# Reading the interface between a nanobody and a helix-turn-helix protein

The target is a helix-turn-helix domain-containing protein from the Vibrio harveyi group.

Target sequence: MGVDTAIRMGMAKEKLSSSDMAGRCGVVRSTVSRWVNGKTTPSQEQQKEMAEIFRVKYNSFGGVSIRKSKPTYLD

Starting nanobody (numbered sequentially, not by an antibody scheme): QVQLQESGGGLVQAGGSLRLSCAASRSLFSGSVMNWYRQPPGMQRELVATITSRGKTYYADSVKGRFTISRDRARNTVYLQMNSLKPEDTGVYYCNAAVDNPYTDGDIRYWGQGTQVTVSS

Predicted complex (target, then binder):
């Protein structure tokens, strides 16, 4: 499952519009549009923010092929 | 080029209030999103509050009901009213502007230098 699909699913689960997502991530709305359409990929830091917004663990964000990553506050 | 300057930080007792200001050196382009971030001692910077170009506001769960972001477009200034402050609110607070760049894959982001907020018990 791609990152764009995971973002769309997380937004649907949390009932977040593109405007809501933009506000919660501190980005312009067009940035969210590019993410959900697979035009660009959010940075690692932005993916960590999204995991918190979607209430999932970062290491499981994006589904099937998640690389090992640890929250930086636990290093 | 936009420059952001934060002010209003300081030392305050728990339960107290502070108002942060972020002045822009010139009018920001229509469609900008203004943010406040904070960096607690020894930790990563985290988003605290956002105000969109249309005026809608968003807050981190840890500050909801206590902090209010607002924008004065005539003065090119964004404010963060911080009430019921707690020691865990201690950190450097940064103002940030995000502006759409239609010719690249990301927004243009401008950062201030930060202002220290220290909340003592």
């Amino acid at each position: 499952m791609g990152v764009d699909t995971a973002i769309r699913m997380g937004m649907a689960k949390e009932k977040l519009s593109s405007s809501d997502m933009a506000g919660r991530c501190g980005v312009v709305r067009s940035t969210v549009s590019r993410w959900v359409n697979g035009k660009t990929t959010p940075s690692q830091e932005q993916q960590k923010e999204m995991a918190e917004i979607f209430r999932v663990k970062y290491n499981s964000f994006g589904g099937v092929s998640i690389r090992k990553s640890k929250p930086t506050y636990l290093d | 080029q936009v420059q952001l300057q934060e002010s209003g930080g300081g030392l305050v007792q728990a339960g107290g209030s502070l108002r942060l200001s972020c002045a822009a050196s010139r009018s920001l382009f229509s469609g900008s999103v203004m943010n406040w971030y904070r960096q607690p001692p020894g930790m990563q910077r985290e988003l605290v509050a956002t105000i969109t170009s249309r005026g809608k506001t968003y807050y981190a769960d840890s500050v909801k009901g206590r902090f209010t972001i607002s924008r004065d477009r005539a003065r090119n200034t964004v404010y963060l009213q911080m009430n019921s402050l707690k020691p865990e609110d201690t950190g450097v607070y940064y103002c940030n502007a995000a502006v759409d760049n239609p010719y690249t894959d990301g927004d243009i982001r401008y950062w201030g230098q930060g202002t220290q907020v220290t909340v003592s018990s």

Every structure and effect described here comes from computational prediction rather than measurement.

## CDR1 and the contacts along target residues S19 to V28

The L28I variant, in the binder's CDR1, is predicted to bind about as well as the parent sequence, meaning the best design so far. Neither leucine nor isoleucine keeps a steady contact with the target here, so moving the side chain's branch point probably matters little. L28 stays.

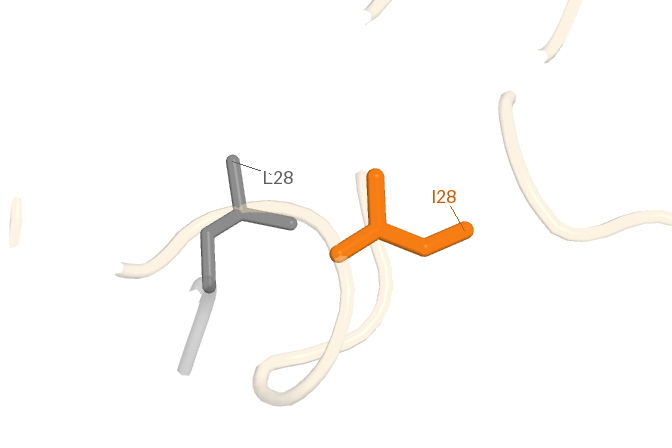
Binder replacement L28I, with the old side chain in gray and the new one in orange; target residues, blue in close-ups, are too distant to appear here. Here and below, any dashes link polar atoms that lie close in one sampled model; only those that persist from model to model count as bonds in the text.

N35T, also in CDR1, performs on a par with the parent sequence in silico. N35 rests against target G26 and hydrogen bonds to its backbone, while the shorter threonine only grazes that residue. The hydrogen bond therefore looks dispensable, although the replacement is not kept.

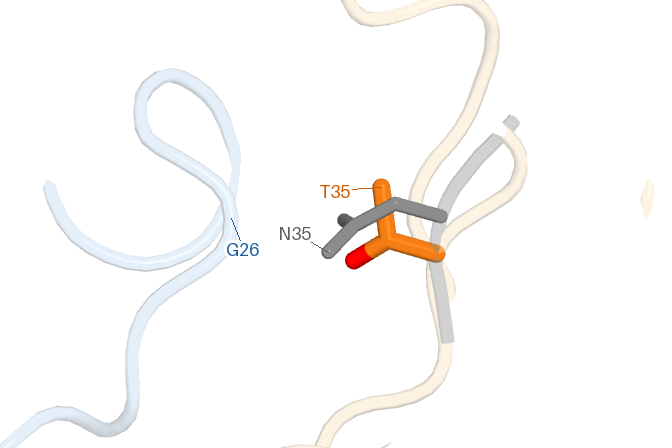
Binder replacement N35T beside target G26.

With R109Y in CDR3, the nanobody is predicted to bind worse. R109 hydrogen bonds to the backbone of target G26, whereas the tyrosine variant cannot be placed reliably on the target. A rigid ring may be unable to reach a backbone carbonyl the way a long, flexible arginine does.

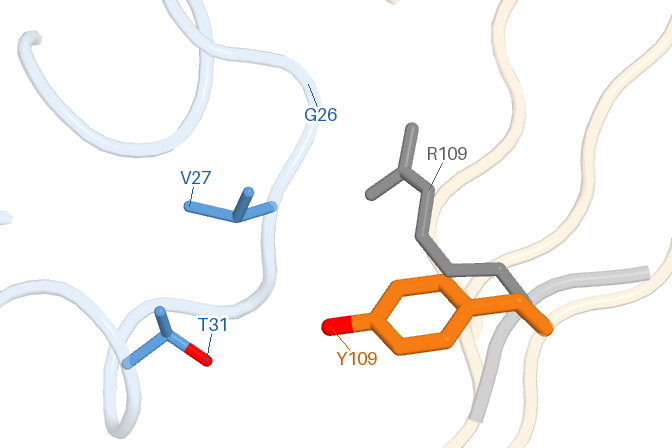
R109Y laid onto the parent sequence's pose, with target G26, V27 and T31.

Y58L, in CDR2, underperforms in silico. Y58 lies against D20, G23 and R24 on a target helix, hydrogen bonding to D20 and the backbone of S19. The variant's binding geometry is uncertain, but leucine has neither a flat ring nor a polar group, and either loss could contribute.

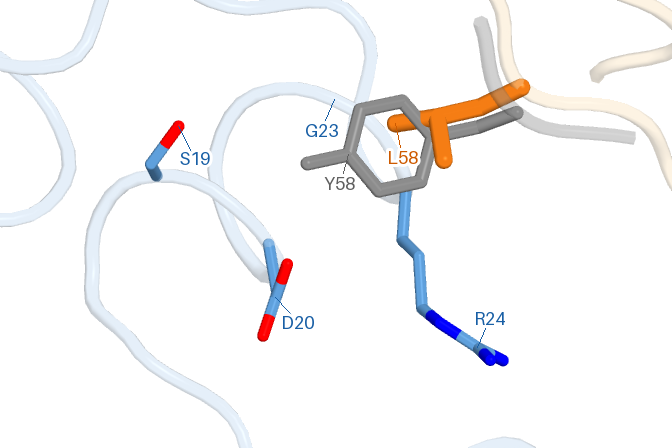
Y58L with target S19, D20, G23 and R24.

Y58H, at the same position, leaves predicted binding about the same. Histidine is aromatic and can hydrogen bond, so it might stand in for tyrosine against the target helix. That reading is tentative, since the variant has no dependable modelled arrangement, and Y58 stays.

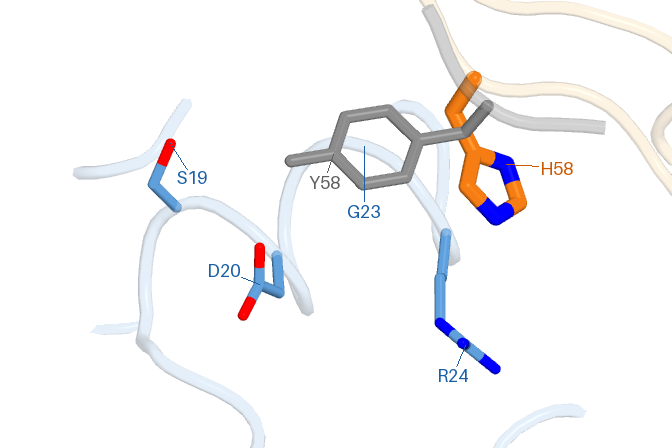
Y58H beside target S19, D20, G23 and R24.

The CDR3 replacement V99S is predicted to bind worse than the parent sequence. V99 only brushes target V28, and with serine the placement of the nanobody becomes uncertain. So light a contact hardly explains the result; valine's bulk may instead help support the base of CDR3.

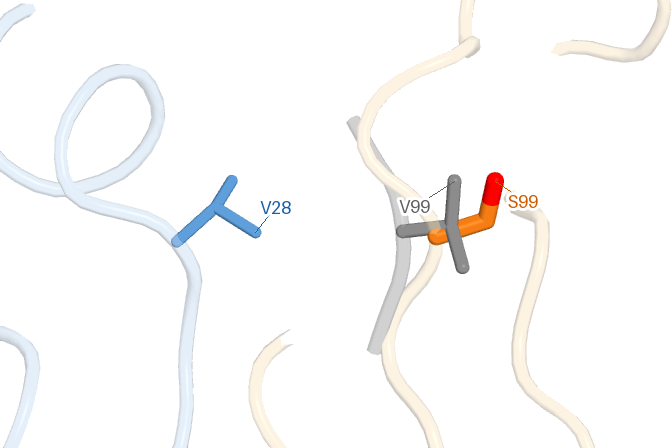
V99S superimposed on the parent sequence's pose, near target V28.

Back in CDR2, Y58D underperforms in silico. No reliable complex emerges, but aspartate removes the ring that covers target G23 and R24 and would put a negative charge near target D20. Together with the leucine and histidine variants, this suggests a preference for an aromatic side chain that can donate a hydrogen bond.

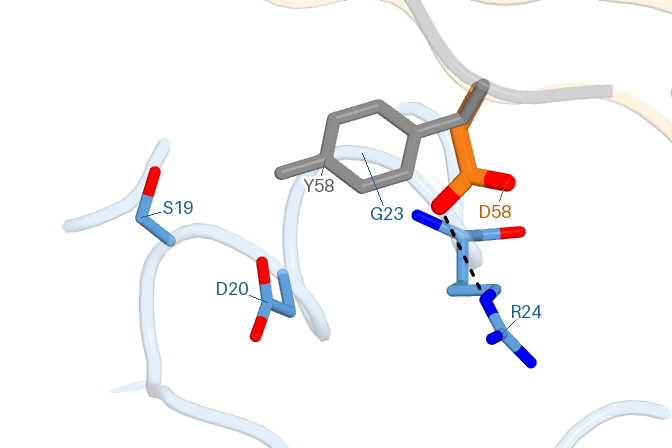
Y58D alongside target S19, D20, G23 and R24.

A nanobody carrying N35H in CDR1 is predicted to bind worse. Asparagine fits against target G26, while the histidine variant has no well-defined position on the target. Since threonine is tolerated without the backbone hydrogen bond, crowding by the larger ring is a likelier cause than loss of that bond.

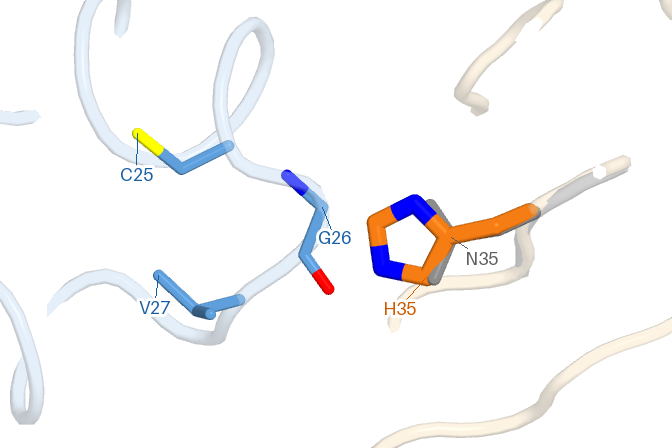
N35H laid onto the parent sequence's pose, with target C25, G26 and V27.

R109L, in CDR3, underperforms the parent sequence in silico. A leucine side chain cannot make arginine's hydrogen bond to target G26, and the variant's own contacts are unresolved. Tyrosine and leucine both give up arginine's charge and flexible reach, so either property may matter. The parent sequence is still the starting nanobody.

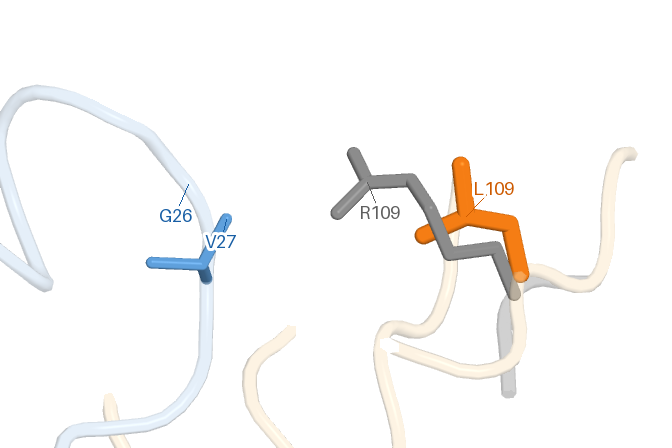
R109L superimposed on the parent sequence's pose, with target G26 and V27.

## CDR3 and the target surface from V28 to R34

V99T outperforms the parent sequence in silico and is carried forward. Threonine, like valine, only skims target V28, and the contacts that change lie elsewhere in CDR3. Binder D107 gains a hydrogen bond to target T31, while binder D100 and D105 stop resting against target V28 and T40, respectively.

Serine also offers a hydroxyl yet underperforms, so polarity alone is an unlikely explanation. Threonine adds that group while keeping valine's branched shape, which may let the loop settle differently without losing support.

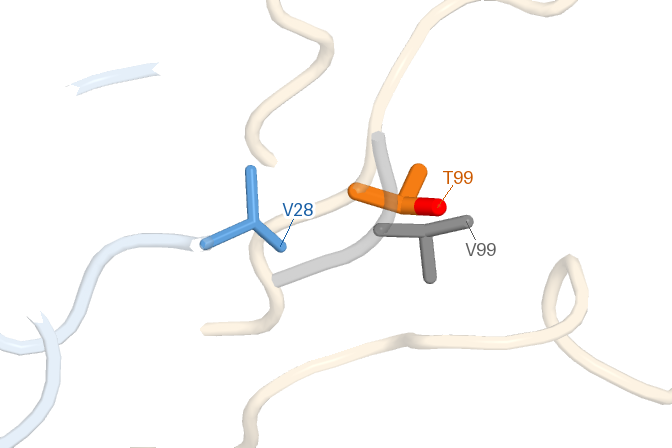
V99T next to target V28.

Adding D107E gives a variant that is predicted to bind far better, and it becomes the parent sequence. Aspartate hydrogen bonds to target T31. Glutamate keeps that bond, adds one to the backbone of target V28, and nestles against target V27, V28 and T31. Nearby, binder D105 exchanges a backbone hydrogen bond with target R34 for a salt bridge.

Because the charge is unchanged, the likely advantage is reach. An extra methylene can carry the carboxylate to the target loop's backbone while supplying more surface for packing.

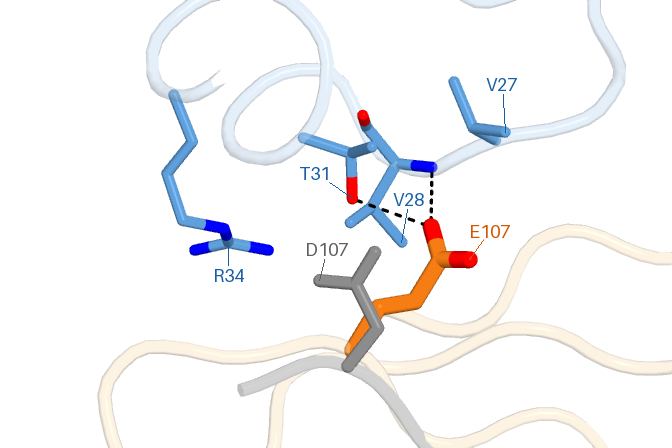
D107E with target V27, V28, T31 and R34.

D105G, in the same loop, underperforms in silico. D105 lies against target R34 and forms a salt bridge with it, whereas glycine makes only a backbone hydrogen bond to that residue. Losing the charge pair is the simplest explanation, though added loop flexibility could contribute.

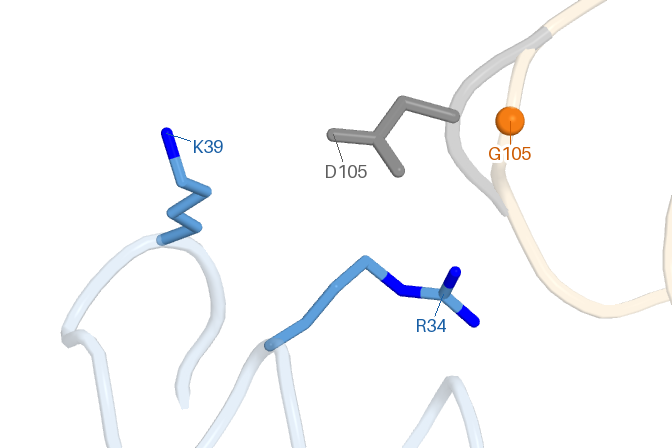
D105G with target R34 and K39.

## CDR2 opposite target R29 and G23

The charge reversal R54D is predicted to bind no better or worse than the parent sequence. Binder R54 sits close to target R29, a potentially repulsive pairing. Aspartate removes that pairing but finds no lasting contact of its own, suggesting that nearby charges need not interact strongly. R54 is retained.

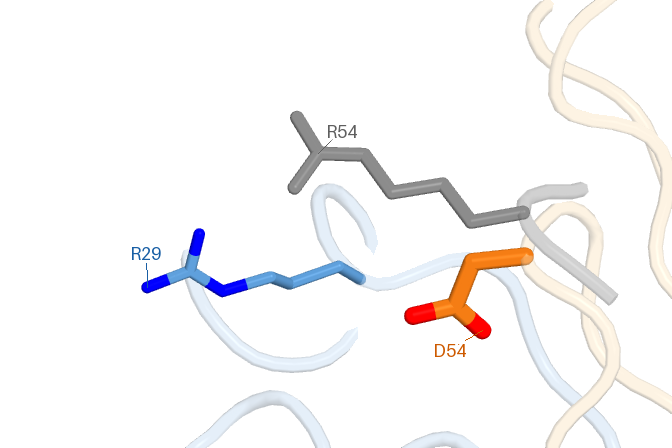
R54D near target R29.

T50Q underperforms by a wide margin in silico. T50 sits against target G23 and hydrogen bonds to its backbone; with glutamine, no trustworthy bound arrangement emerges. Glycine leaves the target helix open to a close approach, so a short polar side chain plausibly fits where a longer one would push the surfaces apart.

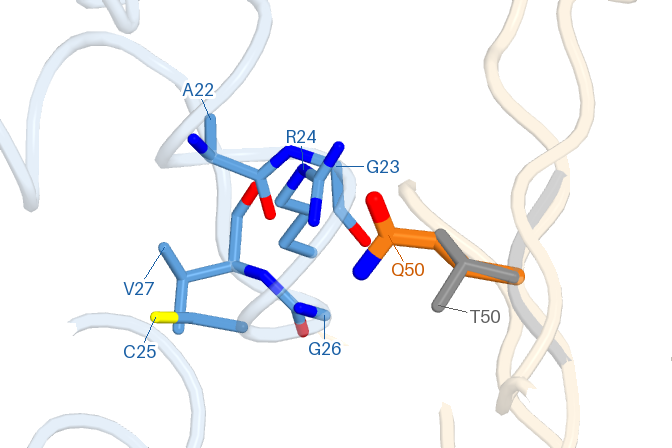
T50Q laid onto the parent sequence's pose, with target residues A22 through V27.

With R54P, predicted binding is essentially unchanged, and the parent sequence stays as it is. Proline also removes the positive charge near target R29 without forming a consistent contact. When arginine, aspartate and proline all fare alike, the position probably contributes little to the interface.

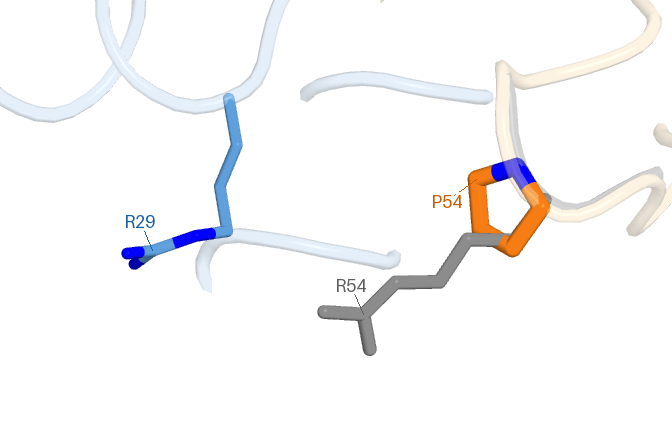
R54P near target R29.

## CDR3 positions 104 to 108

The T104R variant is predicted to bind better and becomes the parent sequence. Neither threonine nor arginine holds a steady contact with the target, and binder D100 loses its salt bridge to target R34. The contacts do not explain this gain; an effect on loop shape or overall charge is only a possibility.

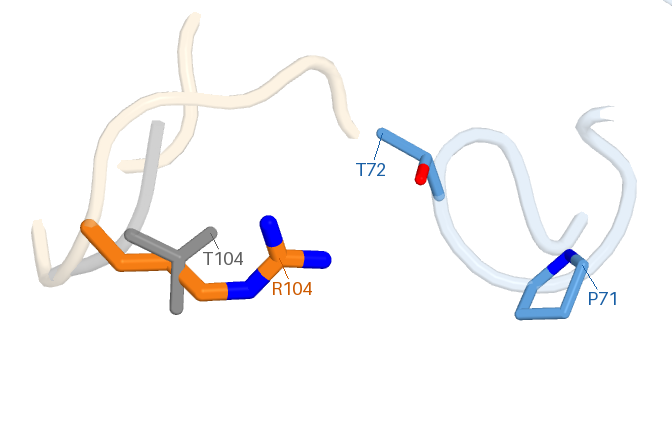
T104R with target P71 and T72.

I108L is predicted to bind far worse. Neither side chain engages the target consistently, so direct contacts offer no explanation. Position 108 does lie between binder E107 and R109, which both hydrogen bond to the target backbone, and isoleucine's branching close to the main chain may help hold them in place.

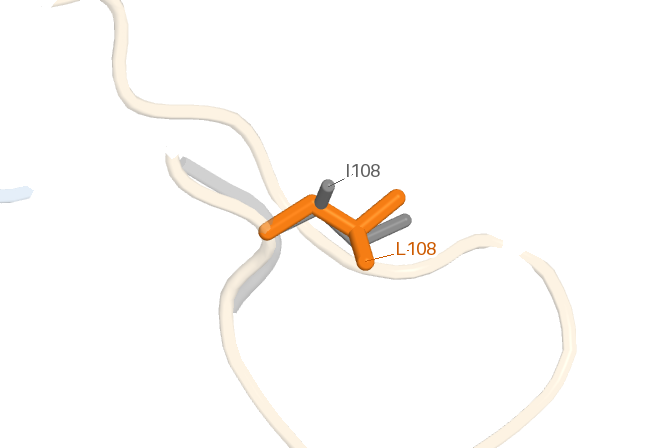
I108L, with no target residue near enough to be drawn.

In silico, G106D roughly matches the parent sequence and is not adopted. Glycine and aspartate both make only glancing contact with target R34, although binder D100 regains its salt bridge to that residue. Considered alongside T104R, this suggests that the D100 salt bridge is not decisive.

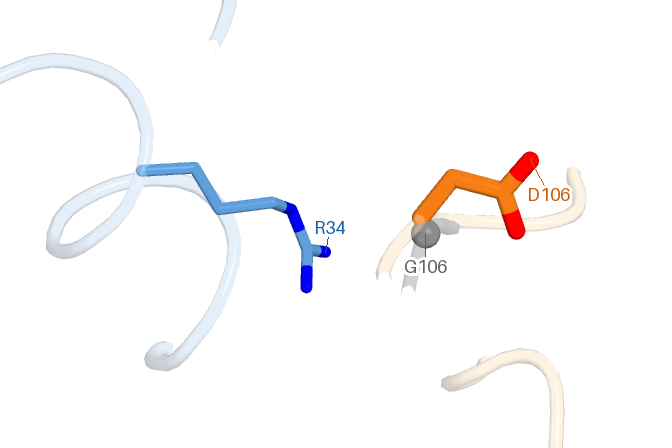
G106D beside target R34.

The D105W variant greatly underperforms in silico. It gives up aspartate's salt bridge to target R34, and where it sits on the target is unclear. Glycine and tryptophan both underperform despite their opposite sizes, which points to the missing negative charge, with tryptophan's bulk perhaps adding a further penalty.

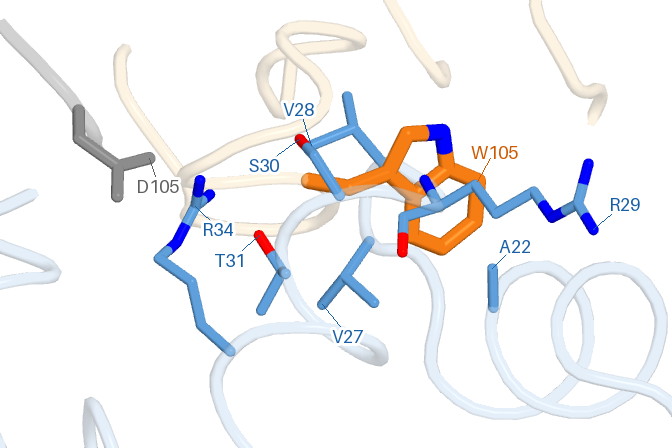
D105W superimposed on the parent sequence's pose, with target A22, V27 through T31, and R34.

## The interface as a whole

The best design carries V99T, T104R and D107E, all in CDR3. It is predicted to bind far better than the starting nanobody, and its interface is modelled with confidence.

Final sequence: QVQLQESGGGLVQAGGSLRLSCAASRSLFSGSVMNWYRQPPGMQRELVATITSRGKTYYADSVKGRFTISRDRARNTVYLQMNSLKPEDTGVYYCNAATDNPYRDGEIRYWGQGTQVTVSS

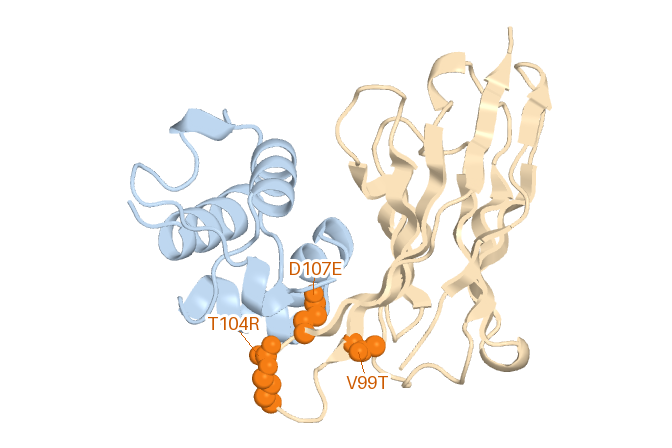
The whole final complex, with the target in pale blue, the binder in pale orange and the side chains that differ from the start as orange spheres.

The predictions favor a binder that hydrogen bonds to the backbone of the target's G26 to V28 loop. Glutamate at binder position 107 reaches target V28 and T31, and arginine at 109 reaches target G26. Binder V33 covers the same loop, while position 35 suits a compact polar residue such as asparagine or threonine. An aspartate at binder position 105 pairs with R34 on the adjoining target helix.

Along the target helix from S19 to C25, the preference is for a short polar side chain at binder position 50 and an aromatic hydrogen bond donor at 58. In the final model, binder K56 and R45 also form salt bridges with target D20 and E45, respectively, binder L47 rests against target C25, and binder Q44 hydrogen bonds to target K48. Like V33, these binder residues are untested by any variant.

Residues with little or no target contact matter too: the predictions favor threonine at binder position 99, arginine at 104 and isoleucine at 108, while the replacements tried at 28, 54 and 106 make little difference. They argue against larger side chains at 35 and 50, losing the ring at 58, serine at 99, removing the acid at 105, and giving up I108 or R109.